Fitting a minibinder to the surface of OARD1

A protein surface that mixes exposed backbone, nonpolar side chains and charged groups poses a chemical problem: a partner must displace water from it while compensating any polar groups it buries. The site considered here, on the ADP-ribose glycohydrolase OARD1, presents such a mixture across helices and loops. Structures and outcomes alike are computed, not measured, so every verdict on binding is a prediction from a modelled interface.

The target sequence is: MSKEPKSQLGENEDRDDGEVVGGKLKYVKGDLFSCPATDALAHCISEDCRMGAGIAVLFKKKYGGVDELLAQKKQPGECAVLKRSDRFVYYLITKKKYSHKPTYQTLRQSLEAMKAHCLDNGVTGLSMPRIGCGLDRLSWDKVSVMIEEVFQNTDVAITVYVL

The starting design, an 80-residue minibinder, is: MDVRLRRLNDDYFVIIIDGEIHLYFDYNRVDTYTANGYTIKLEPYVDEDGDREVIVIIVDSEGNQDAYLLDVDDDDDDNQ

The predicted pose of the binder on its target:
Amino acid sequence: MSKEPKSQLGENEDRDDGEVVGGKLKYVKGDLFSCPATDALAHCISEDCRMGAGIAVLFKKKYGGVDELLAQKKQPGECAVLKRSDRFVYYLITKKKYSHKPTYQTLRQSLEAMKAHCLDNGVTGLSMPRIGCGLDRLSWDKVSVMIEEVFQNTDVAITVYVL
Amino acid sequence: MDVRLRRLNDDYFVIIIDGEIHLYFDYNRVDTYTANGYTIKLEPYVDEDGDREVIVIIVDSEGNQDAYLLDVDDDDDDNQ
């Protein structure tokens, strides 16, 4: 959901169709895996790297790498990384077990870890789904603001794919 | 949506969706079914460790897609 329906006192810019909330995120309707091949990708997983439901299943099918991810020994609040076809694929570790739910704190911490890797490695484009939502039950209104805050002082262009 | 698997033997399984849709799955094929307005693709997948899994891809009448990964060999070991 975009913003919760709190009325914003009758005028809100959330009703504008500038397609960007806060200016940092661009939204594209389409298949995440159709993004430019030069963009890094990101999504959330658990520390156990099970990837058993949701879009993570498609990441597992496309990129594999479960043992490689487990060997990085990342904990909730951190970020694991694979390199595939000369682009990075980021795995935000937001919960300990696949059946758990993340917190906003662990998501923010993992986003900061991802940002650091992007900056250290020259990543300028980053594509993702609405992370933290769906099965993870976080609110996109809050998550999107968090992503904007974490990345607003960077040149990383972020695209959010929605189906 | 609740997606489960029941093993019949080494090569044949039943995929059960919401307790209502029952699909026979031959691990040697990729099969597509239509049931209750869904298009359901069952795709065998062997991970890097050689563990056999099935990817269940479900598309509704509006084109929205979801995916589930089910282990076909060692789910009995995952009972705790």

In the starting model, binder Ala67 and Leu69, on strand 7, form backbone hydrogen bonds with target Gly54 and Gly52, respectively. Binder Ile55, on strand 6, rests against target Val57 and Lys61. Binder Glu43 and Tyr45, on strand 5, also meet that lysine, while binder Glu48 reaches from a loop to target Gly65. Each mutant is made from the best design so far and compared with it.

The L69Y mutant scores below the starting design. Besides its backbone hydrogen bond, binder Leu69 fits against target Gly52, Val57 and Lys60. With tyrosine, the binder cannot be placed reliably. The larger ring may fit poorly where the two backbones approach so closely.

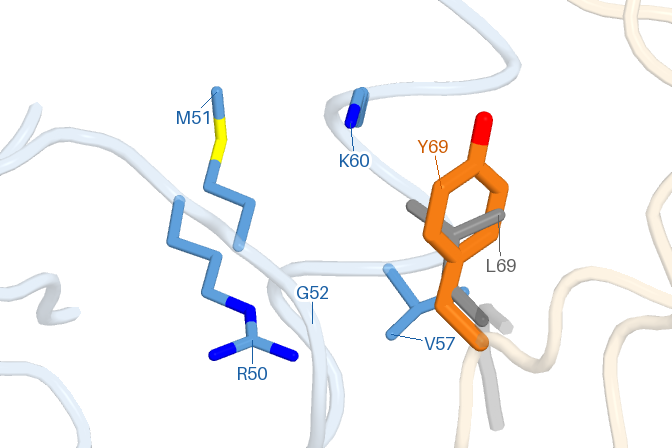
L69Y near target Gly52, Val57 and Lys60, with the old side chain gray, the new one orange and target residues blue. Here and below, any dashes link polar atoms that lie close in one sampled model; some don't hold up in repeat predictions, and the text doesn't count them.

With E48L, predicted affinity decreases. Binder Glu48 hydrogen-bonds to the backbone of target Gly65, which a leucine side chain cannot do. The mutant has no dependable bound arrangement, so the loss of that bond is a plausible cause rather than a demonstrated one.

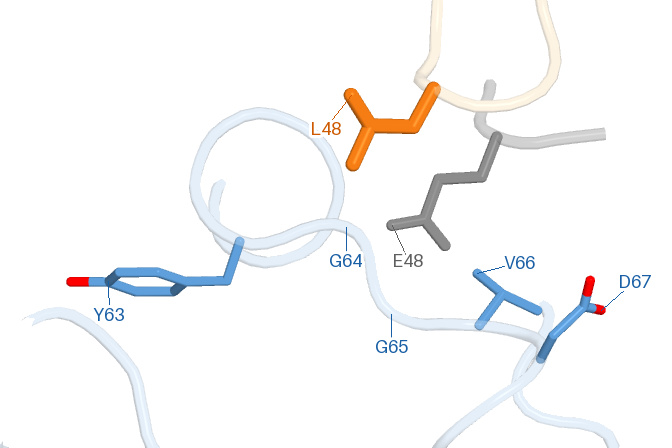
E48L beside target Gly64, Gly65 and Val66.

D49P is expected to give a weaker binder. Binder Asp49, in the same loop, has no consistent contact with the target, and the mutant's placement is uncertain, so contacts do not explain the result. Proline may restrict the loop in a way that disturbs its neighbour Glu48.

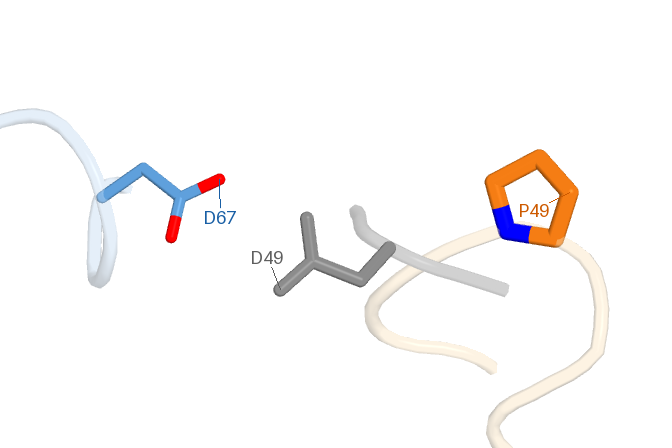
D49P overlaid on the earlier design's pose, near target Asp67.

The modelled interface deteriorates with E43M. Binder Glu43 forms a salt bridge with target Lys61, whereas the methionine mutant yields no trustworthy complex. Methionine has similar reach but no charge, which suggests that length alone does not serve here.

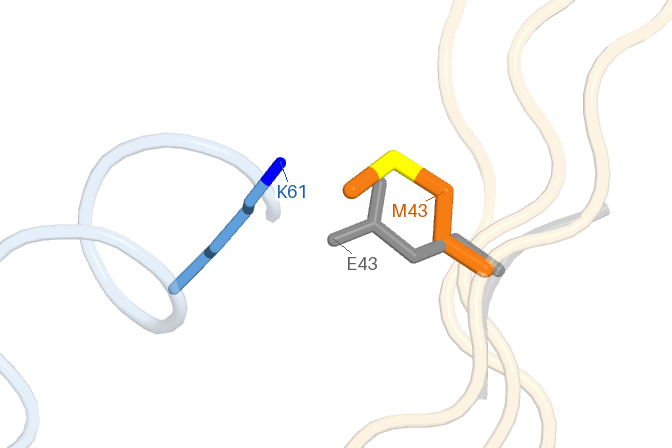
E43M overlaid on the earlier design's pose, beside target Lys61.

The double mutant E43K+L69A scores below the starting design, and its position on the target is unresolved. The first change would set a positive charge near target Lys61, and the second trims the side chain that meets target Gly52, Val57 and Lys60. Either could be costly, and their effects cannot be separated.

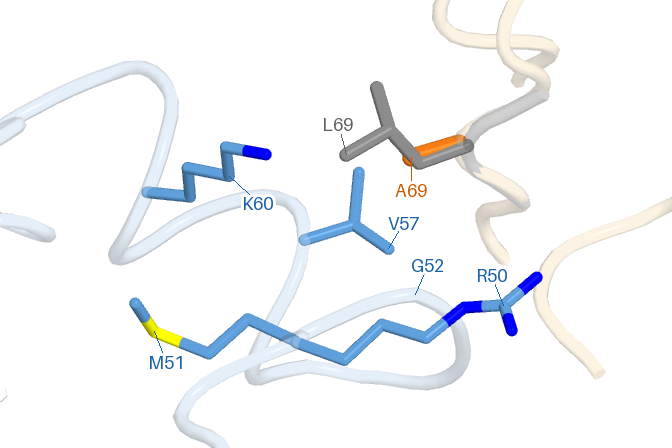
L69A from the double mutant, overlaid on the earlier design's pose near target Gly52, Val57 and Lys60.

For E48V, predicted affinity decreases. Like leucine, valine has no side-chain group to replace the hydrogen bond to target Gly65, and again no reliable complex emerges. Together, the two mutants suggest that this loop position needs a polar group.

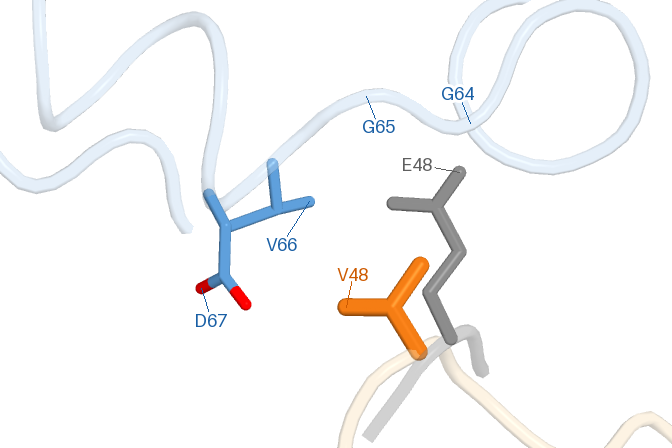
E48V overlaid on the earlier design's pose, near target Gly64, Gly65 and Val66.

With A67I, the modelled interface improves. Binder Ala67 touches target Val57 and bonds through its backbone to target Gly54. Isoleucine keeps both interactions and also packs against target Gly54 and Leu58, probably covering nonpolar surface that a methyl group cannot reach. This mutant becomes the best design so far.

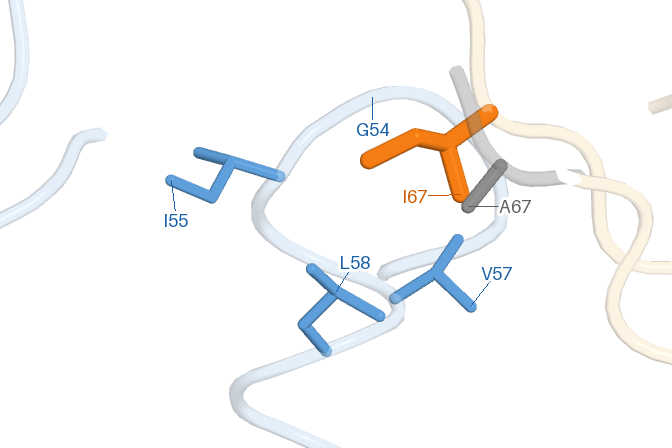
A67I among target Gly54, Ile55, Val57 and Leu58.

Adding Y45F increases predicted affinity. On strand 5, binder Tyr45 lies against target Lys61, while phenylalanine contacts both Lys60 and Lys61. Lysine is charged at its tip, but its hydrocarbon stem can support a ring, and removing the hydroxyl may let this ring settle across both stems. Y45F is carried forward with A67I.

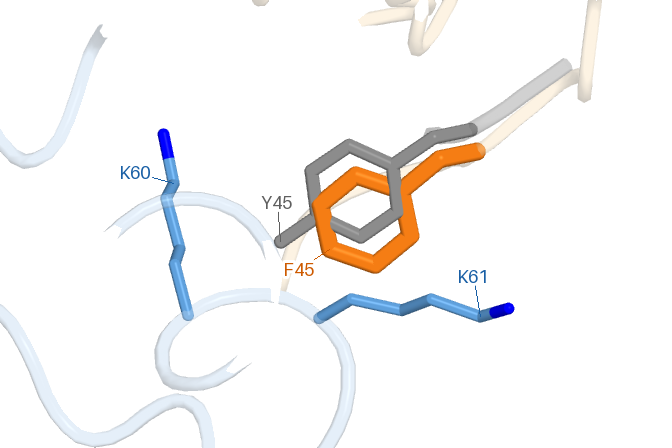
Y45F beside target Lys60 and Lys61.

D51N leaves predicted affinity essentially unchanged. Neither aspartate nor asparagine at this position on binder strand 6 makes a lasting target contact, so the charge appears to matter little. The change is not kept.

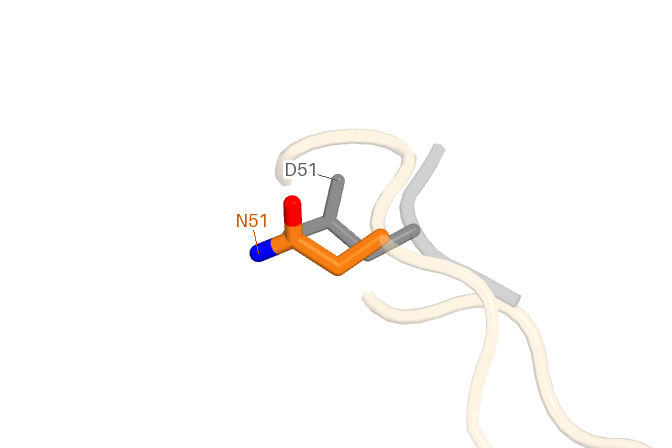
D51N, with no target residue close enough to draw.

The E43Y mutant scores far below the best design so far. Tyrosine cannot reproduce the salt bridge to target Lys61, and the binder loses its well-defined placement. Since both a flexible neutral side chain and an aromatic one fare poorly, the negative charge is probably what this position contributes.

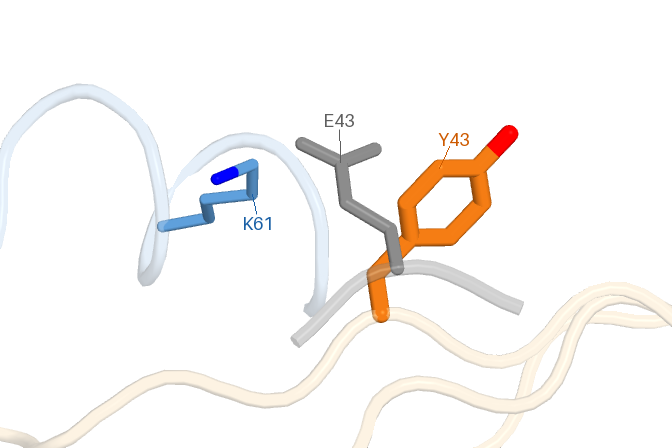
E43Y beside target Lys61.

E48D+N79Q is expected to be a weaker binder. Binder Asp48 retains the hydrogen bond to target Gly65 but lacks the contact with target Gly64 that Glu48 makes in the best design so far. Binder loop position 79 has no regular target partner before or after. The shorter reach of aspartate may be responsible, although the pair does not isolate it. A salt bridge also appears between binder Asp47 and target Lys60, a reminder that a new contact need not mean a net gain.

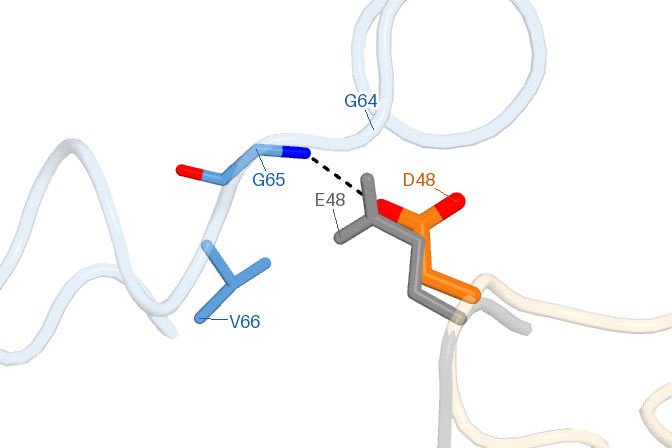
E48D from the double mutant, near target Gly64, Gly65 and Val66.

The F13L mutant scores about level with the best design so far. On binder strand 2, neither phenylalanine nor leucine engages the target consistently, which fits the lack of effect. Phe13 stays.

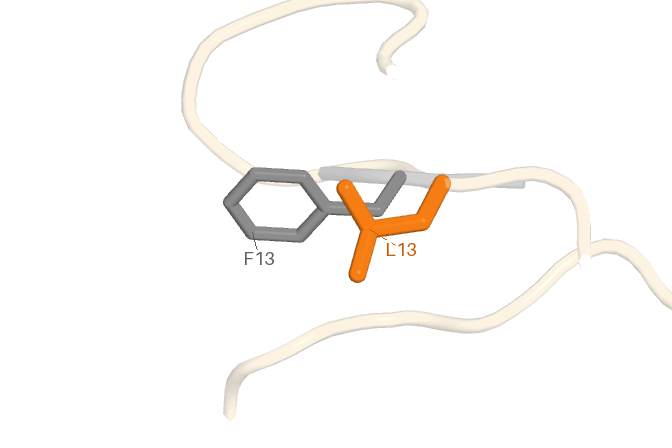
F13L, with no target residue near enough to be shown.

With Y68F, the modelled interface is much the same. Although binder position 68 lies between two interface residues on strand 7, either ring only grazes target Gly52 and Val57. Side chains alternate sides along a strand, so this one probably points largely away from the site. Tyr68 is retained.

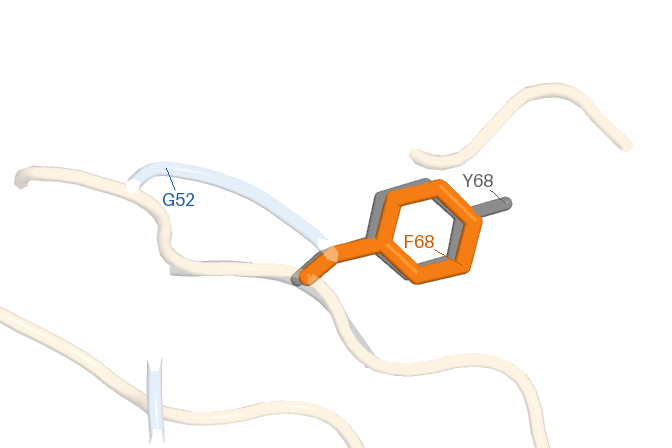
Y68F near target Gly52.

I55D sharply decreases predicted affinity. Binder Ile55 nestles against target Val57 and Lys61, and the aspartate mutant has no credible bound position. A nearby lysine might seem to invite an acid, but the change probably sacrifices nonpolar packing and puts a charge where it is poorly solvated.

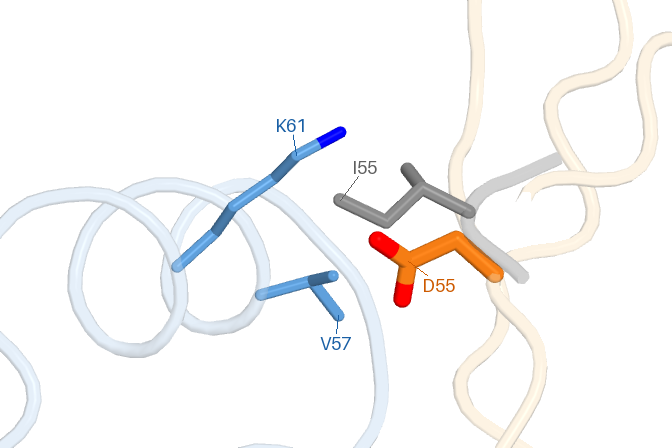
I55D beside target Val57 and Lys61.

Y12R+D49R scores above the best design so far. In that design, binder Asp49 sits close to the like charge of target Asp67, and Arg49 replaces this repulsion with a salt bridge. Binder position 12, on strand 2, makes no persistent target contact with either side chain. The charge reversal is therefore the likelier explanation, though neither change is tested alone. The earlier D49P also removed the acid, but offered no opposite charge and may have strained the loop. Both arginines are carried forward.

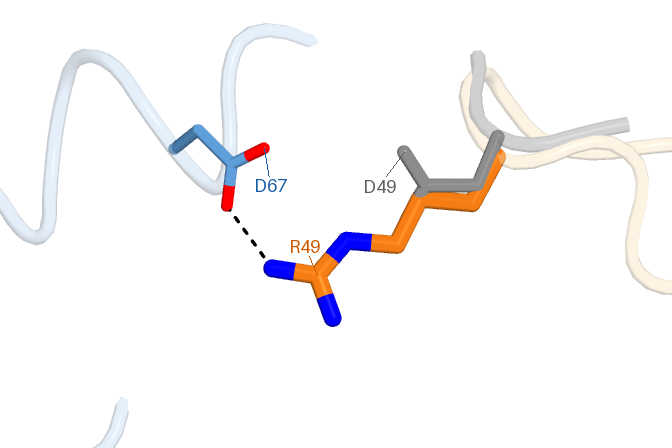
D49R from the double mutant, beside target Asp67.

With F45P+D47L, the modelled interface deteriorates severely. On strand 5, binder Phe45 lies across target Lys60 and Lys61, and binder Asp47 now pairs with Lys60. The mutant removes both ring and charge and cannot be positioned with confidence. Proline, lacking a backbone amide hydrogen, may also disrupt the strand, but the share of each effect is unknown.

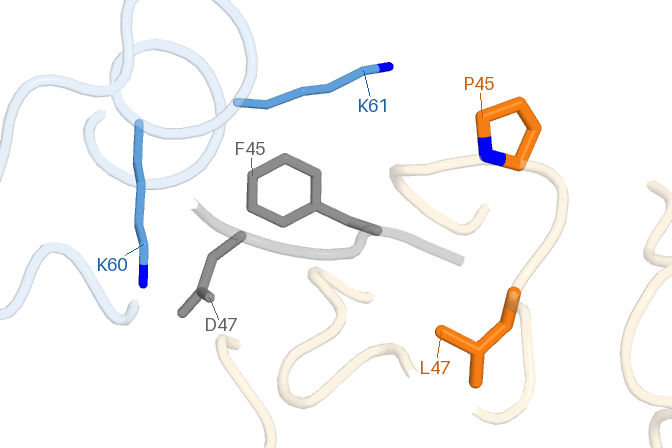
F45P+D47L overlaid on the earlier design's pose, near target Lys60 and Lys61.

F45V+I67K is expected to be a far weaker binder, and it gives no settled complex. Valine offers less surface to the two target lysines than the ring does. Lysine at binder position 67 would bring a charge to target Gly54, Val57 and Leu58, where isoleucine supplies nonpolar contact. Either change, or both, could account for the loss.

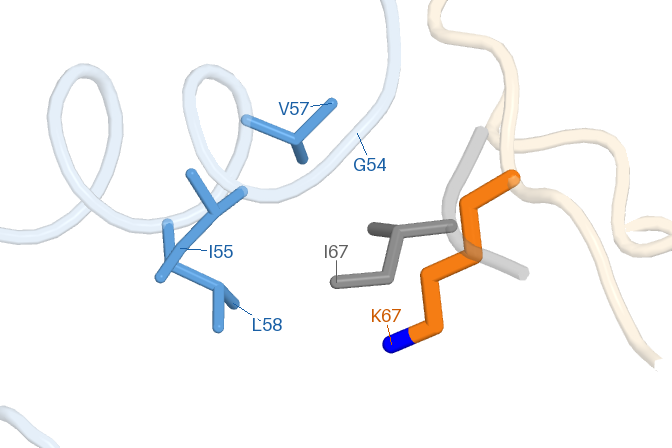
I67K from the double mutant, among target Gly54, Ile55, Val57 and Leu58.

For F45D+R49N, predicted affinity decreases greatly. The binder gives up its ring against target Lys60 and Lys61 along with its salt bridge to target Asp67, and its placement becomes uncertain. An acid near the lysines evidently does not offset the combined loss, though the individual costs remain unknown.

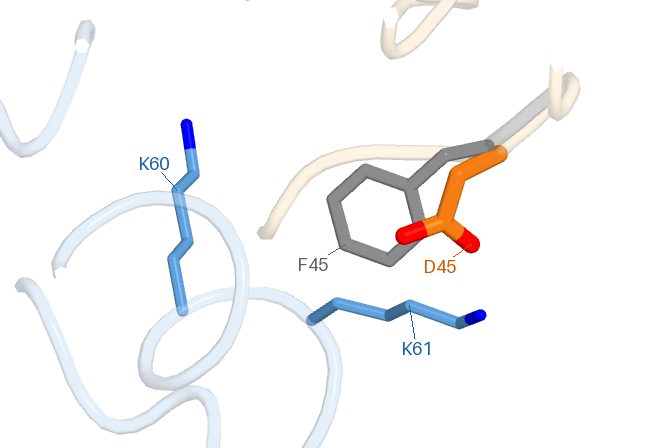
F45D from the double mutant, overlaid on the earlier design's pose near target Lys60 and Lys61.

The best design overall carries Y12R+Y45F+D49R+A67I. It scores far above the starting design, and its interface is predicted with confidence.

Its sequence is: MDVRLRRLNDDRFVIIIDGEIHLYFDYNRVDTYTANGYTIKLEPFVDERGDREVIVIIVDSEGNQDIYLLDVDDDDDDNQ

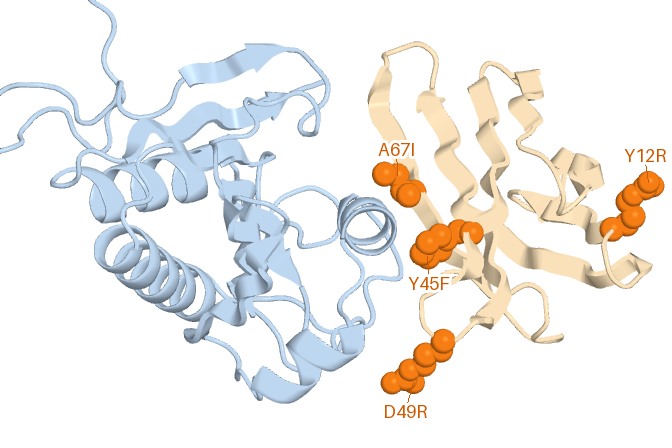
The whole final complex, with the target pale blue, the binder pale orange and the side chains that differ from the start as orange spheres.

The predictions favor a binder that pairs its backbone with target Gly52 and Gly54 and surrounds target Val57 with aliphatic side chains. Binder Ile55, Ile67 and Leu69 supply that packing, with Ile67 extending to target Leu58. Phenylalanine is preferred at binder position 45, against target Lys60 and Lys61. Binder Gln65 also touches target Leu163, although its contribution is untested.

Around this centre, the models favor complementary polar groups: binder Glu43 for target Lys61, binder Glu48 for target Gly64 and the backbone of Gly65, and probably binder Arg49 for target Asp67. Binder Asp47 and Glu53 both form salt bridges with target Lys60, but neither is varied alone. The predictions argue against an acid at binder position 55, tyrosine at 69, uncharged replacements at 43, nonpolar ones at 48 and proline at 49. Less directly, the double mutants caution against removing the ring at 45 or placing a charge at 67.